Study questions on a minibinder for a DUF4267 domain-containing protein

The target is a DUF4267 domain-containing protein from Coniochaeta, and the binder is a minibinder of 86 residues.

Target sequence: MPYLQPSTWRILGLSVGAGYAGFGVWMALFPRHAAKTIFGYEGPESTEAGKMVSLLHQLLGSRDLTLAATIFIFLYRRQEKAAGMVIVSGTTLCYADAIGIYVRRGFAPALQLFTGASIWAAVGFGLMSSTTERVIKVT

Starting binder sequence: SFAEKLIEGILKIAVKILEVLIKEAIEEVKEAAEEAKEAEEDDEADEEEKEIAEAELEEATDVLIALITSYLVHKQTLELFQFVIN

Predicted structure:
């Protein structure tokens, strides 16, 4: 029976990693689209401000890709506690993003991200508590 | 603005907490490394005991790496945000 619970947390953790990878690719490869869609930037791209917005989103994309890669590596290595710690600590970034989205786009999209971040935090805490796999390793 | 101060505050607090956790995780790695060394050098230690000590060292090391990674990501985000609001 311990297999079922750790396997469930692993799948949930991989889903969080996929979410970070999706945001990371979006911001890194399509920074103008991400700036408009995620944060409501409507300025022209040809200005110095628009070019800076693009660069900053590419840097944020690298942030999210780093988190995704770290989560995938730890889950591959069966280090659920480490993966959970990355996920839990990463949710502070998501909450900061939600505040910025509230300022730029209003309450509803901010609530969506806040809710998603809270779900991801629960997954992270679940992974940190997942220790049953080591009990059954002999078999 | 209030939102800007709140975002900056959240990131600063996260950075400070991660600094404390990293210091604690360094000590946990040092303790696990000593226990693994003692198990390796003990002629009476069986194979299972050595495997448990190695697994604990690996976990402590990966926890430290996770915290350092999170710390660097939070520092980068804070510095980028401070650049944007100034």
């Amino acid at each position: 029976m311990p297999y079922l619970q750790p396997s469930t947390w692993r799948i949930l953790g991989l889903s969080v990693g996929a979410g970070y990878a999706g945001f990371g690719v979006w911001m890194a490869l399509f920074p103008r689209h991400a700036a408009k869609t995620i944060f409501g930037y409507e300025g022209p791209e040809s200005t110095e401000a628009g070019k800076m917005v693009s660069l900053l989103h590419q840097l944020l994309g690298s942030r999210d890709l780093t988190l995704a890669a770290t989560i995938f590596i730890f889950l591959y290595r069966r280090q659920e506690k480490a993966a959970g710690m990355v996920i839990v600590s990463g949710t502070t970034l998501c909450y900061a993003d939600a505040i910025g989205i509230y300022v730029r786009r209003g309450f509803a999209p901010a609530l969506q991200l806040f809710t998603g971040a809270s779900i991801w935090a629960a997954v992270g805490f679940g992974l940190m508590s997942s220790t049953t796999e080591r009990v059954i390793k002999v078999t | 603005s209030f939102a800007e101060k709140l975002i900056e505050g959240i990131l600063k607090i996260a950075v400070k907490i991660l600094e404390v956790l990293i210091k604690e995780a360094i000590e946990e790695v040092k303790e696990a490394a000593e226990e693994a060394k003692e198990a390796e050098e003990d002629d009476e230690a069986d194979e299972e005991e050595k495997e448990i000590a190695e697994a604990e060292l690996e976990e402590a090391t990966d926890v430290l790496i996770a915290l350092i990674t999170s710390y660097l990501v939070h520092k980068q985000t804070l510095e980028l945000f401070q650049f944007v609001i100034n």

Everything here, structures and outcomes alike, is computed by a model that scores the interface; nothing has been measured.

Does the mutant with I7F, T77Y and L80M help or hurt? Hurts, by prediction, so the starting sequence remains the working design. I7 sits on the binder's first helix against target I99, and F7 meets A96 instead. On the second helix, T77 touches target L93; Y77 keeps that contact, adds L60 and R63, and hydrogen-bonds to D64. M80 keeps L59 and adds L56 and L60. H74 loses its contact with S89, but the contacts don't really explain the loss.

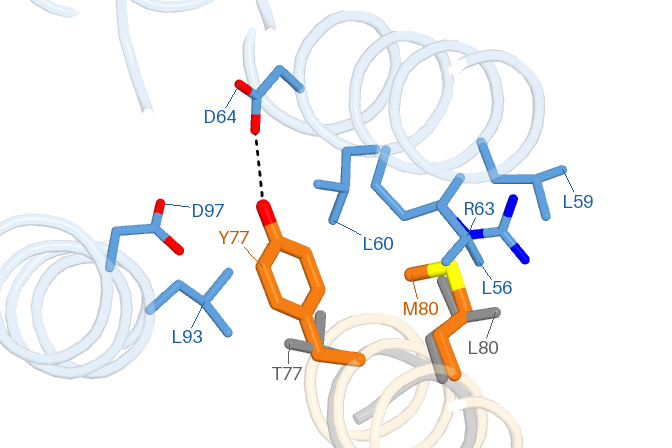
Close-up of T77Y and L80M, old side chains gray and new ones orange, near target residues L59, L60, R63, D64 and L93 in blue. Here and below, any dashes link polar atoms that lie close in one sampled model; the discussion ignores those that don't recur across predictions.

Would you kindly tell me whether the L6Y, I7K, E58A variant is a gain or a loss for binding, in your view? Seemingly a loss, and a large one in the model; it is set aside. L6 and I7, neighbors on helix 1, both rest on target I99. Y6 keeps only a faint touch there, and K7 shifts to A96. On helix 2, E58 forms a salt bridge with target R77, which A58 cannot do. Losing that charge pair probably costs something, though its share can't be separated from the rest.

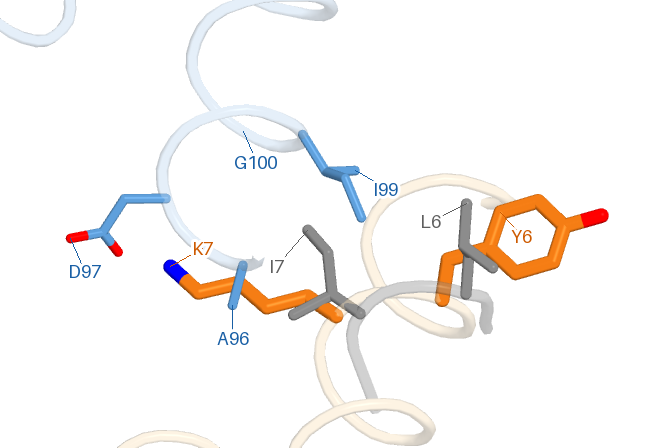
Close-up of I7K and L6Y near target residues A96, D97, I99 and G100.

Rate I52V, A66D and V73N together as a modification to the binder's binding. Harmful, most likely, with a large predicted drop, so the working design is unchanged. All three sit on helix 2. I52 has no steady contact with the target, while A66 lies against F74 and A82, and V73 against R63 and L67. The mutant has no trustworthy modelled placement, so its new contacts can't be read. A plausible reason is that D66 and N73 put polar groups where nonpolar ones were.

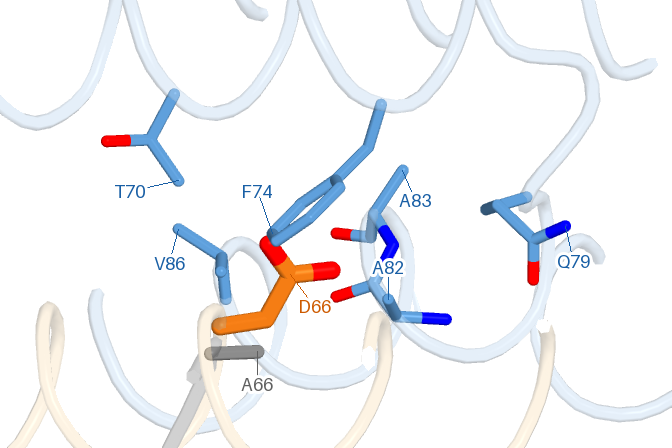
Close-up of A66D, laid onto the earlier design's pose, near target residues F74, Q79, A82 and V86.

Would E4Y, E54Q and T69I make the binder better? Probably, yes: the model predicts a plain gain, and all three mutations are carried forward. E4, near the start of helix 1, has no steady target contact, and Y4 reaches V103 only faintly. E54 on helix 2 has none before or after becoming Q54. Further along, T69 rests on target T70, and I69 does too. I69 offers more nonpolar surface there, which may help, but the contacts change so little that the gain stays largely unexplained.

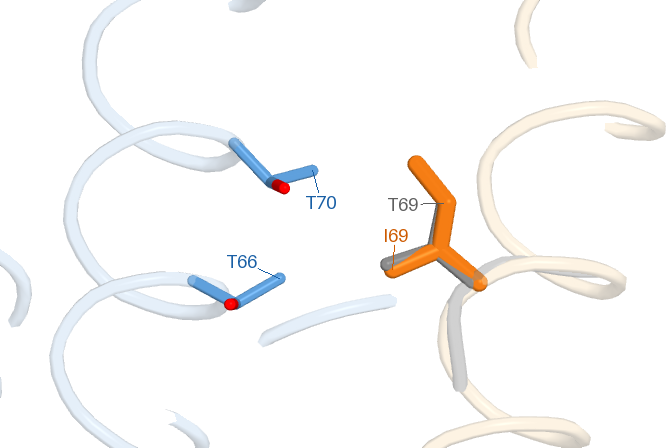
Close-up of T69I near target residues T66 and T70.

Do Y4F, L6F and A66K, made together on this new working design, help or hurt? They hurt, and the predicted loss is large, so none is kept. Y4 has only its faint touch on target V103, L6 rests on I99, and A66 sits against F74 and A82. The model finds no dependable pose for the mutant, so what F4, F6 and K66 touch is unknown. K66 is long and charged where a small nonpolar residue was, which is a likely source of trouble.

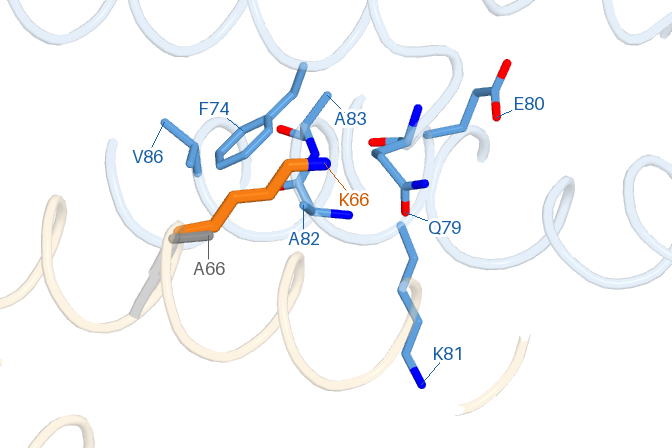
Close-up of A66K, laid onto the earlier design's pose, near target residues F74, K81, A82 and V86.

Would you kindly tell me whether the L6Y, E59K, V73K variant is a gain or a loss, in your view? Seemingly a loss, again a large one by prediction, and the working design stands. L6 loses its modelled place on target I99, E59 its contact with K81, and V73 its contacts with R63 and L67, because the mutant has no reliable pose. K59 would bring a positive charge toward the positive K81, and K73 would do the same near R63. Repulsion is a reasonable inference.

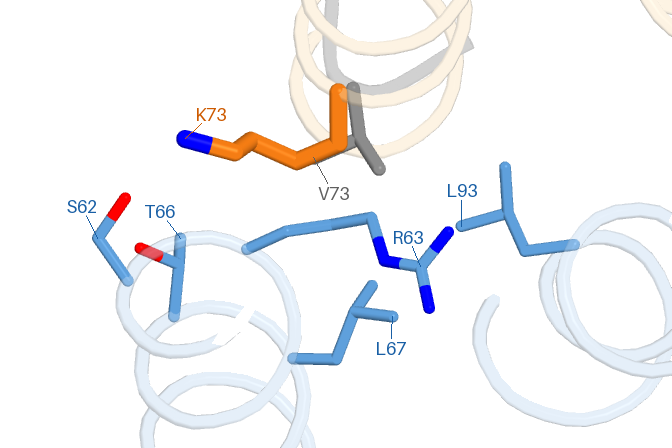
Close-up of V73K near target residues R63, T66, L67 and L93.

Rate L6W, E59D and L80R as a modification to the binder's binding. Harmful, most likely, by a large predicted margin; the mutant is dropped. L6 on helix 1 rests on target I99, E59 on helix 2 touches K81, and L80, near the end of helix 2, meets L59. No placement of the mutant can be trusted, so these contacts have no readable replacements. R80 would set a charge against nonpolar L59, a likely cost. D59 keeps the negative charge but is shorter than E59.

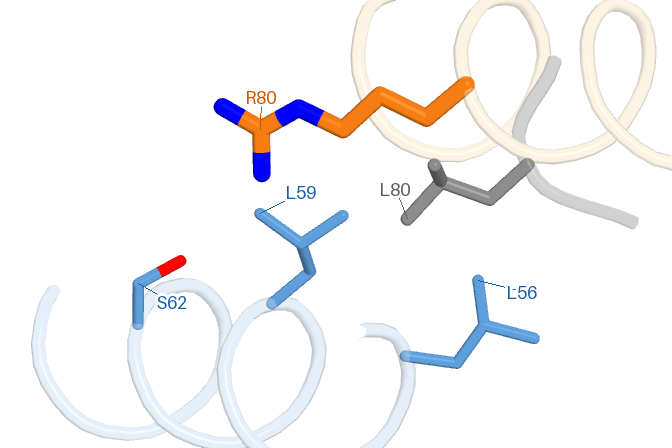
Close-up of L80R near target residues L56, L59 and S62.

Would E59Q, D62S and A66M make the binder better? Probably not; it looks much worse in the model, and the working design stays. Before the change, E59 touches target K81, D62 contacts F74 and Q79 and forms a salt bridge with R77, and A66 rests on F74 and A82. The mutant's pose is too uncertain to read. Neither Q59 nor S62 carries a negative charge, so the lost pairing with R77 is one likely cause. M66 is nonpolar but much bulkier than alanine.

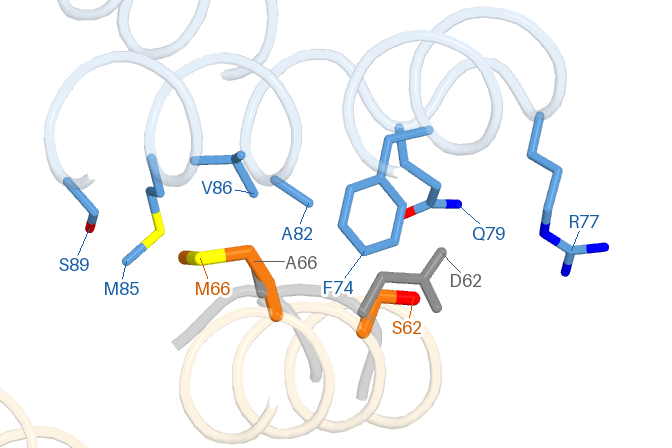
Close-up of A66M and D62S near target residues F74, R77, Q79 and A82.

Does the mutant with E58I, D62E and V73F help or hurt? Hurts, with a large predicted loss, so nothing is carried forward. In the working design E58 only grazes target Q79, D62 holds the salt bridge with R77, and V73 rests on R63 and L67. None of the three replacements has a pose that can be relied on. E62 keeps the negative charge, so charge alone doesn't account for the result; the extra size of E62 or F73 may matter.

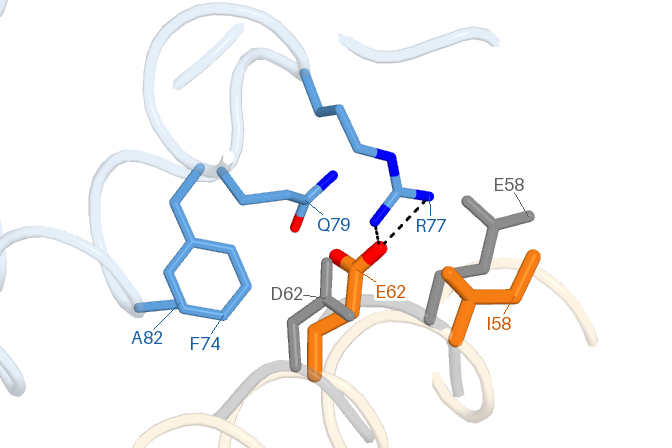
Close-up of D62E and E58I near target residues F74, R77, Q79 and A82.

Would you kindly tell me whether the I7F, V73A, F83W variant is a gain or a loss for binding, in your view? Seemingly a loss, and the model makes it a large one; the working design is kept. Here the contacts can be read. F7 moves from target I99 to A96, while W83 holds the contact with M52 that F83 has near the end of helix 2. A73 is left with faint touches on R63 and L93, and L67 is lost. Alanine is probably too small to fill valine's place.

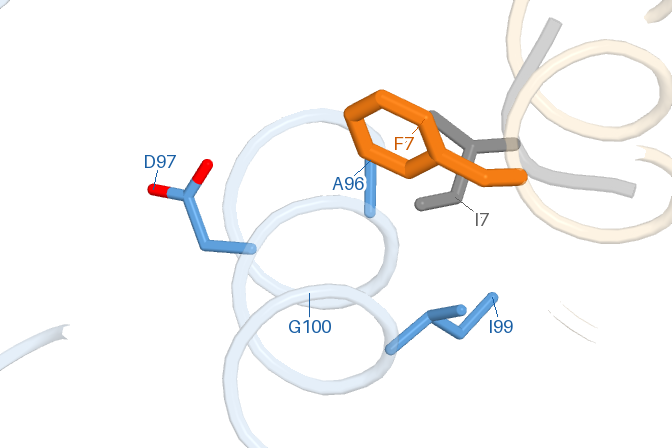
Close-up of I7F near target residues A96, D97, I99 and G100.

Rate L11F, A66R and Q76E as a modification to the binder's binding. Harmful, most likely, and strongly so by prediction; all three are discarded. L11 on helix 1 has light contact with target L93 and A96, and Q76 on helix 2 has light contact with L59, S62 and R63. A66 is the closer one, against F74 and A82. The mutant's pose can't be trusted. R66 is large and charged where the binder had a small nonpolar residue, the likeliest problem of the three.

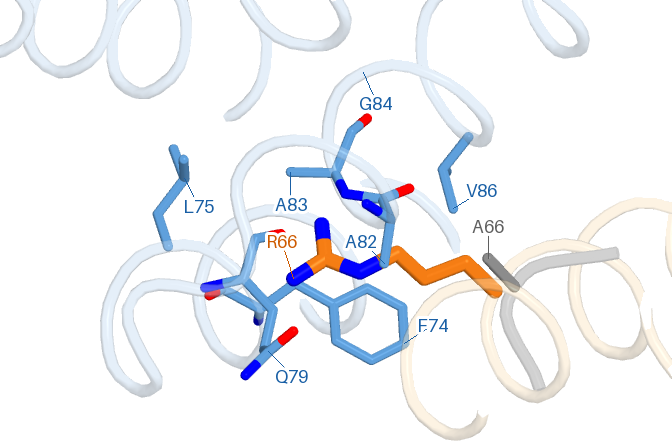
Close-up of A66R, laid onto the earlier design's pose, near target residues F74, Q79, A82 and V86.

Would Y4M, V73M and H74S make the binder better? Probably not; it looks far worse in the model, and the working design doesn't change. Y4 has its faint touch on target V103 and V73 its contacts with R63 and L67. H74 does more: its side chain hydrogen-bonds to the backbone of S89, and it rests on S89 and L93. No dependable pose replaces these. S74 is polar but much smaller than histidine, so it may fall short.

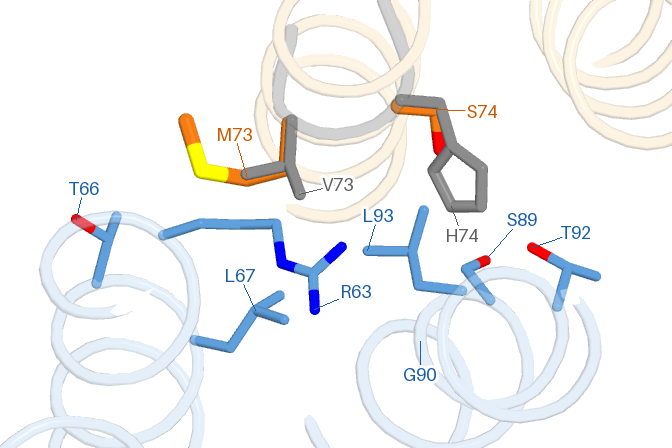
Close-up of V73M and H74S near target residues R63, L67, S89 and L93.

Do E59A, D62A and H74F help or hurt? They hurt, by a large predicted margin, and are not kept. E59 touches target K81, D62 pairs with R77, and H74 hydrogen-bonds to the backbone of S89. The mutant's placement is unreliable, but the chemistry is plain: A59 and A62 remove two negative charges, and F74 has an aromatic ring with no hydrogen-bonding group. Any of these losses could contribute.

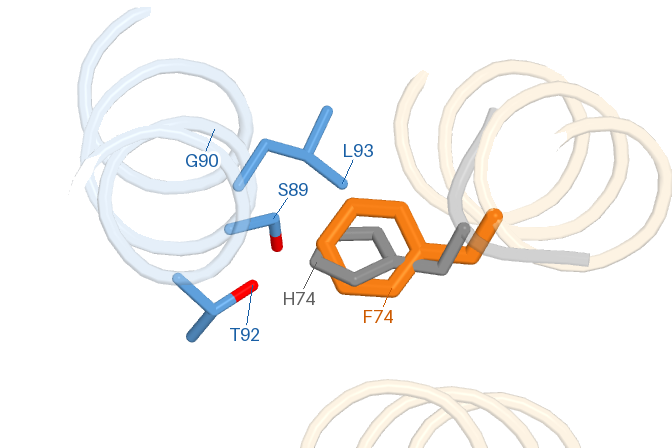
Close-up of H74F near target residues S89, G90, T92 and L93.

Would you kindly tell me whether the D62R, I69L, F83Y variant is a gain or a loss, in your view? Seemingly a loss, and a large one as predicted, so the working design holds. D62 forms its salt bridge with target R77, I69 rests on T70, and F83 on M52. The model offers no firm pose for the mutant. R62 would turn an attraction to R77 into a repulsion, the clearest likely cause, while L69 and Y83 are milder changes whose effects can't be isolated.

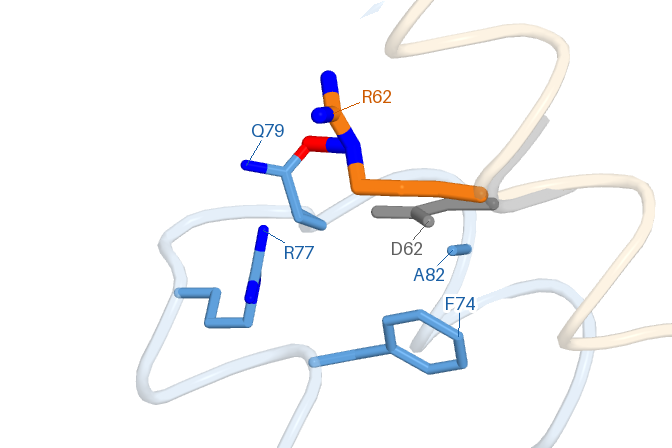
Close-up of D62R near target residues F74, R77, Q79 and A82.

Rate L6F, I7R and Q76Y as a modification to the binder's binding. Neutral, most likely: the model sees about the same binding, and the working design is retained. F6 still rests on target I99, and R7 touches both A96 and I99. Y76 contacts L59 and R63 and hydrogen-bonds to S62 and to the backbone of L59, where Q76 had only light contact. T77 loses its hydrogen bond to R63, which may offset some of this.

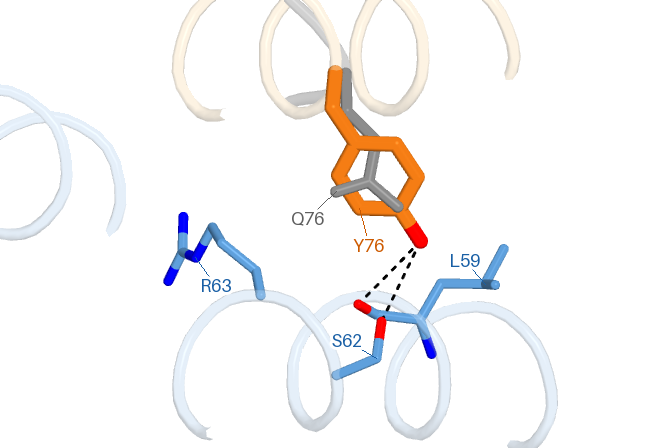
Close-up of Q76Y near target residues L59, S62 and R63.

Would A3M, E48I and V63I make the binder better? Probably, yes: a plain gain is predicted, and all three join the working design. A3, near the start of helix 1, only grazes target I99 and V103, whereas M3 rests on both and on Y102. E48 loses a slight touch on T139 as I48. I63 keeps V63's contacts with K81 and M85. The longer nonpolar side chain at 3 is a likely contributor, though the three mutations arrive together.

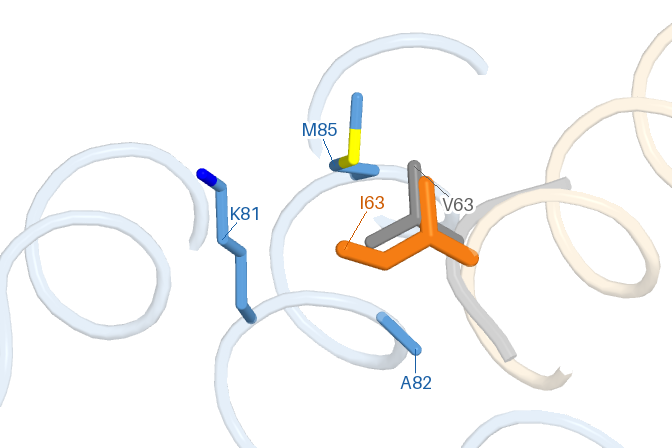
Close-up of V63I near target residues K81, A82 and M85.

Does the mutant with M3A, L6I and V73T help or hurt? Hurts, in the model's estimate, so M3, L6 and V73 stay. A3 falls back to grazing target I99 and V103 and loses Y102, and I6 touches I99 only lightly. T73 keeps V73's contacts with R63 and L67. The thinner nonpolar contact on helix 1 probably matters, but T73 can't be cleared of blame.

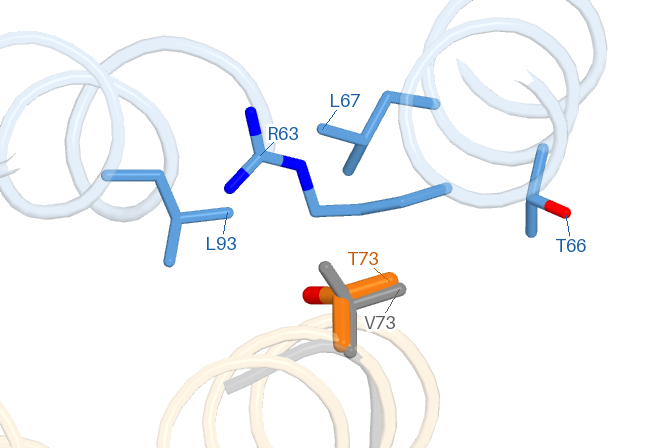
Close-up of V73T near target residues R63, T66, L67 and L93.

Would you kindly tell me whether the I7N, I10Y, H74L variant is a gain or a loss for binding, in your view? Seemingly a loss, by prediction, and it is not adopted. On helix 1, N7 gains a hydrogen bond to the backbone of target A96, and Y10 gains one to the backbone of T92. On helix 2, L74 keeps L93 but gives up H74's hydrogen bonds to T92 and the backbone of S89. L6 also loses I99, and E58 its salt bridge with R77. These losses plausibly outweigh the gains.

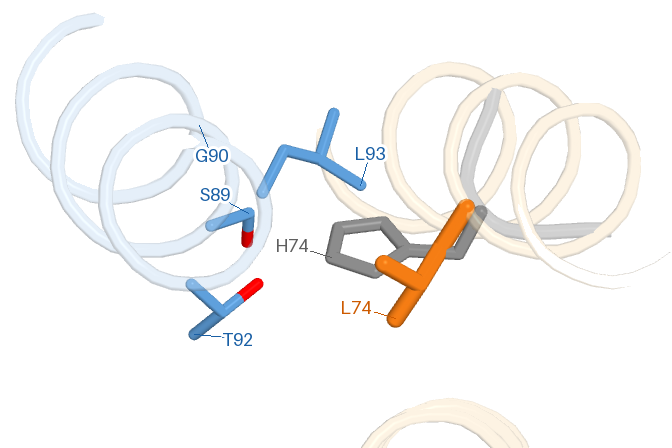
Close-up of H74L near target residues S89, G90, T92 and L93.

The best design overall is therefore the working design carrying E4Y, E54Q, T69I, A3M, E48I and V63I, predicted to bind better than the start.

Final binder sequence: SFMYKLIEGILKIAVKILEVLIKEAIEEVKEAAEEAKEAEEDDEADEIEKEIAQAELEEATDILIALIISYLVHKQTLELFQFVIN

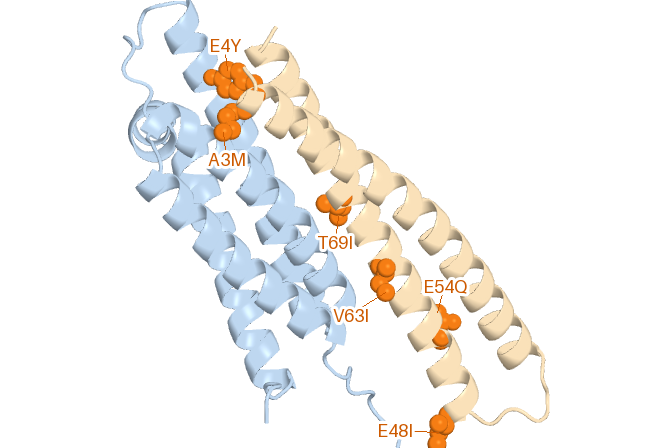
The whole final complex, target pale blue and binder pale orange, with side chains that differ from the start as orange spheres.

What does this target want from a binder? The predictions favor two helices with different jobs. Helix 1 supplies nonpolar contact: M3 and L6 against target I99, with M3 also reaching Y102 and V103. Position 7 is less clear, since I7R comes in a neutral mutant while F, K and N come in losing ones.

Helix 2 carries more of the interface. At 62, aspartate faces target R77, and S, E, A and R all appear in mutants that fall sharply. A negative charge at 58 can also pair with R77, and glutamate at 59 lies near positive K81 or R134. At 66 the predictions favor small, nonpolar alanine; D, K, M and R all accompany large losses. At 73 they favor valine, against R63 and L67, over every replacement tried. At 74 they favor histidine, which hydrogen-bonds to T92 and the backbone of S89. Nonpolar residues suit 63, 69, 80 and 83, facing M85, T70, L59 and M52.

What to avoid, then, is positive charge facing R77 or K81, bulk or charge at 66, and trading away H74's hydrogen bonds. Since every mutant combines three mutations, these are patterns across mutants, and no single mutation is proven to be the cause.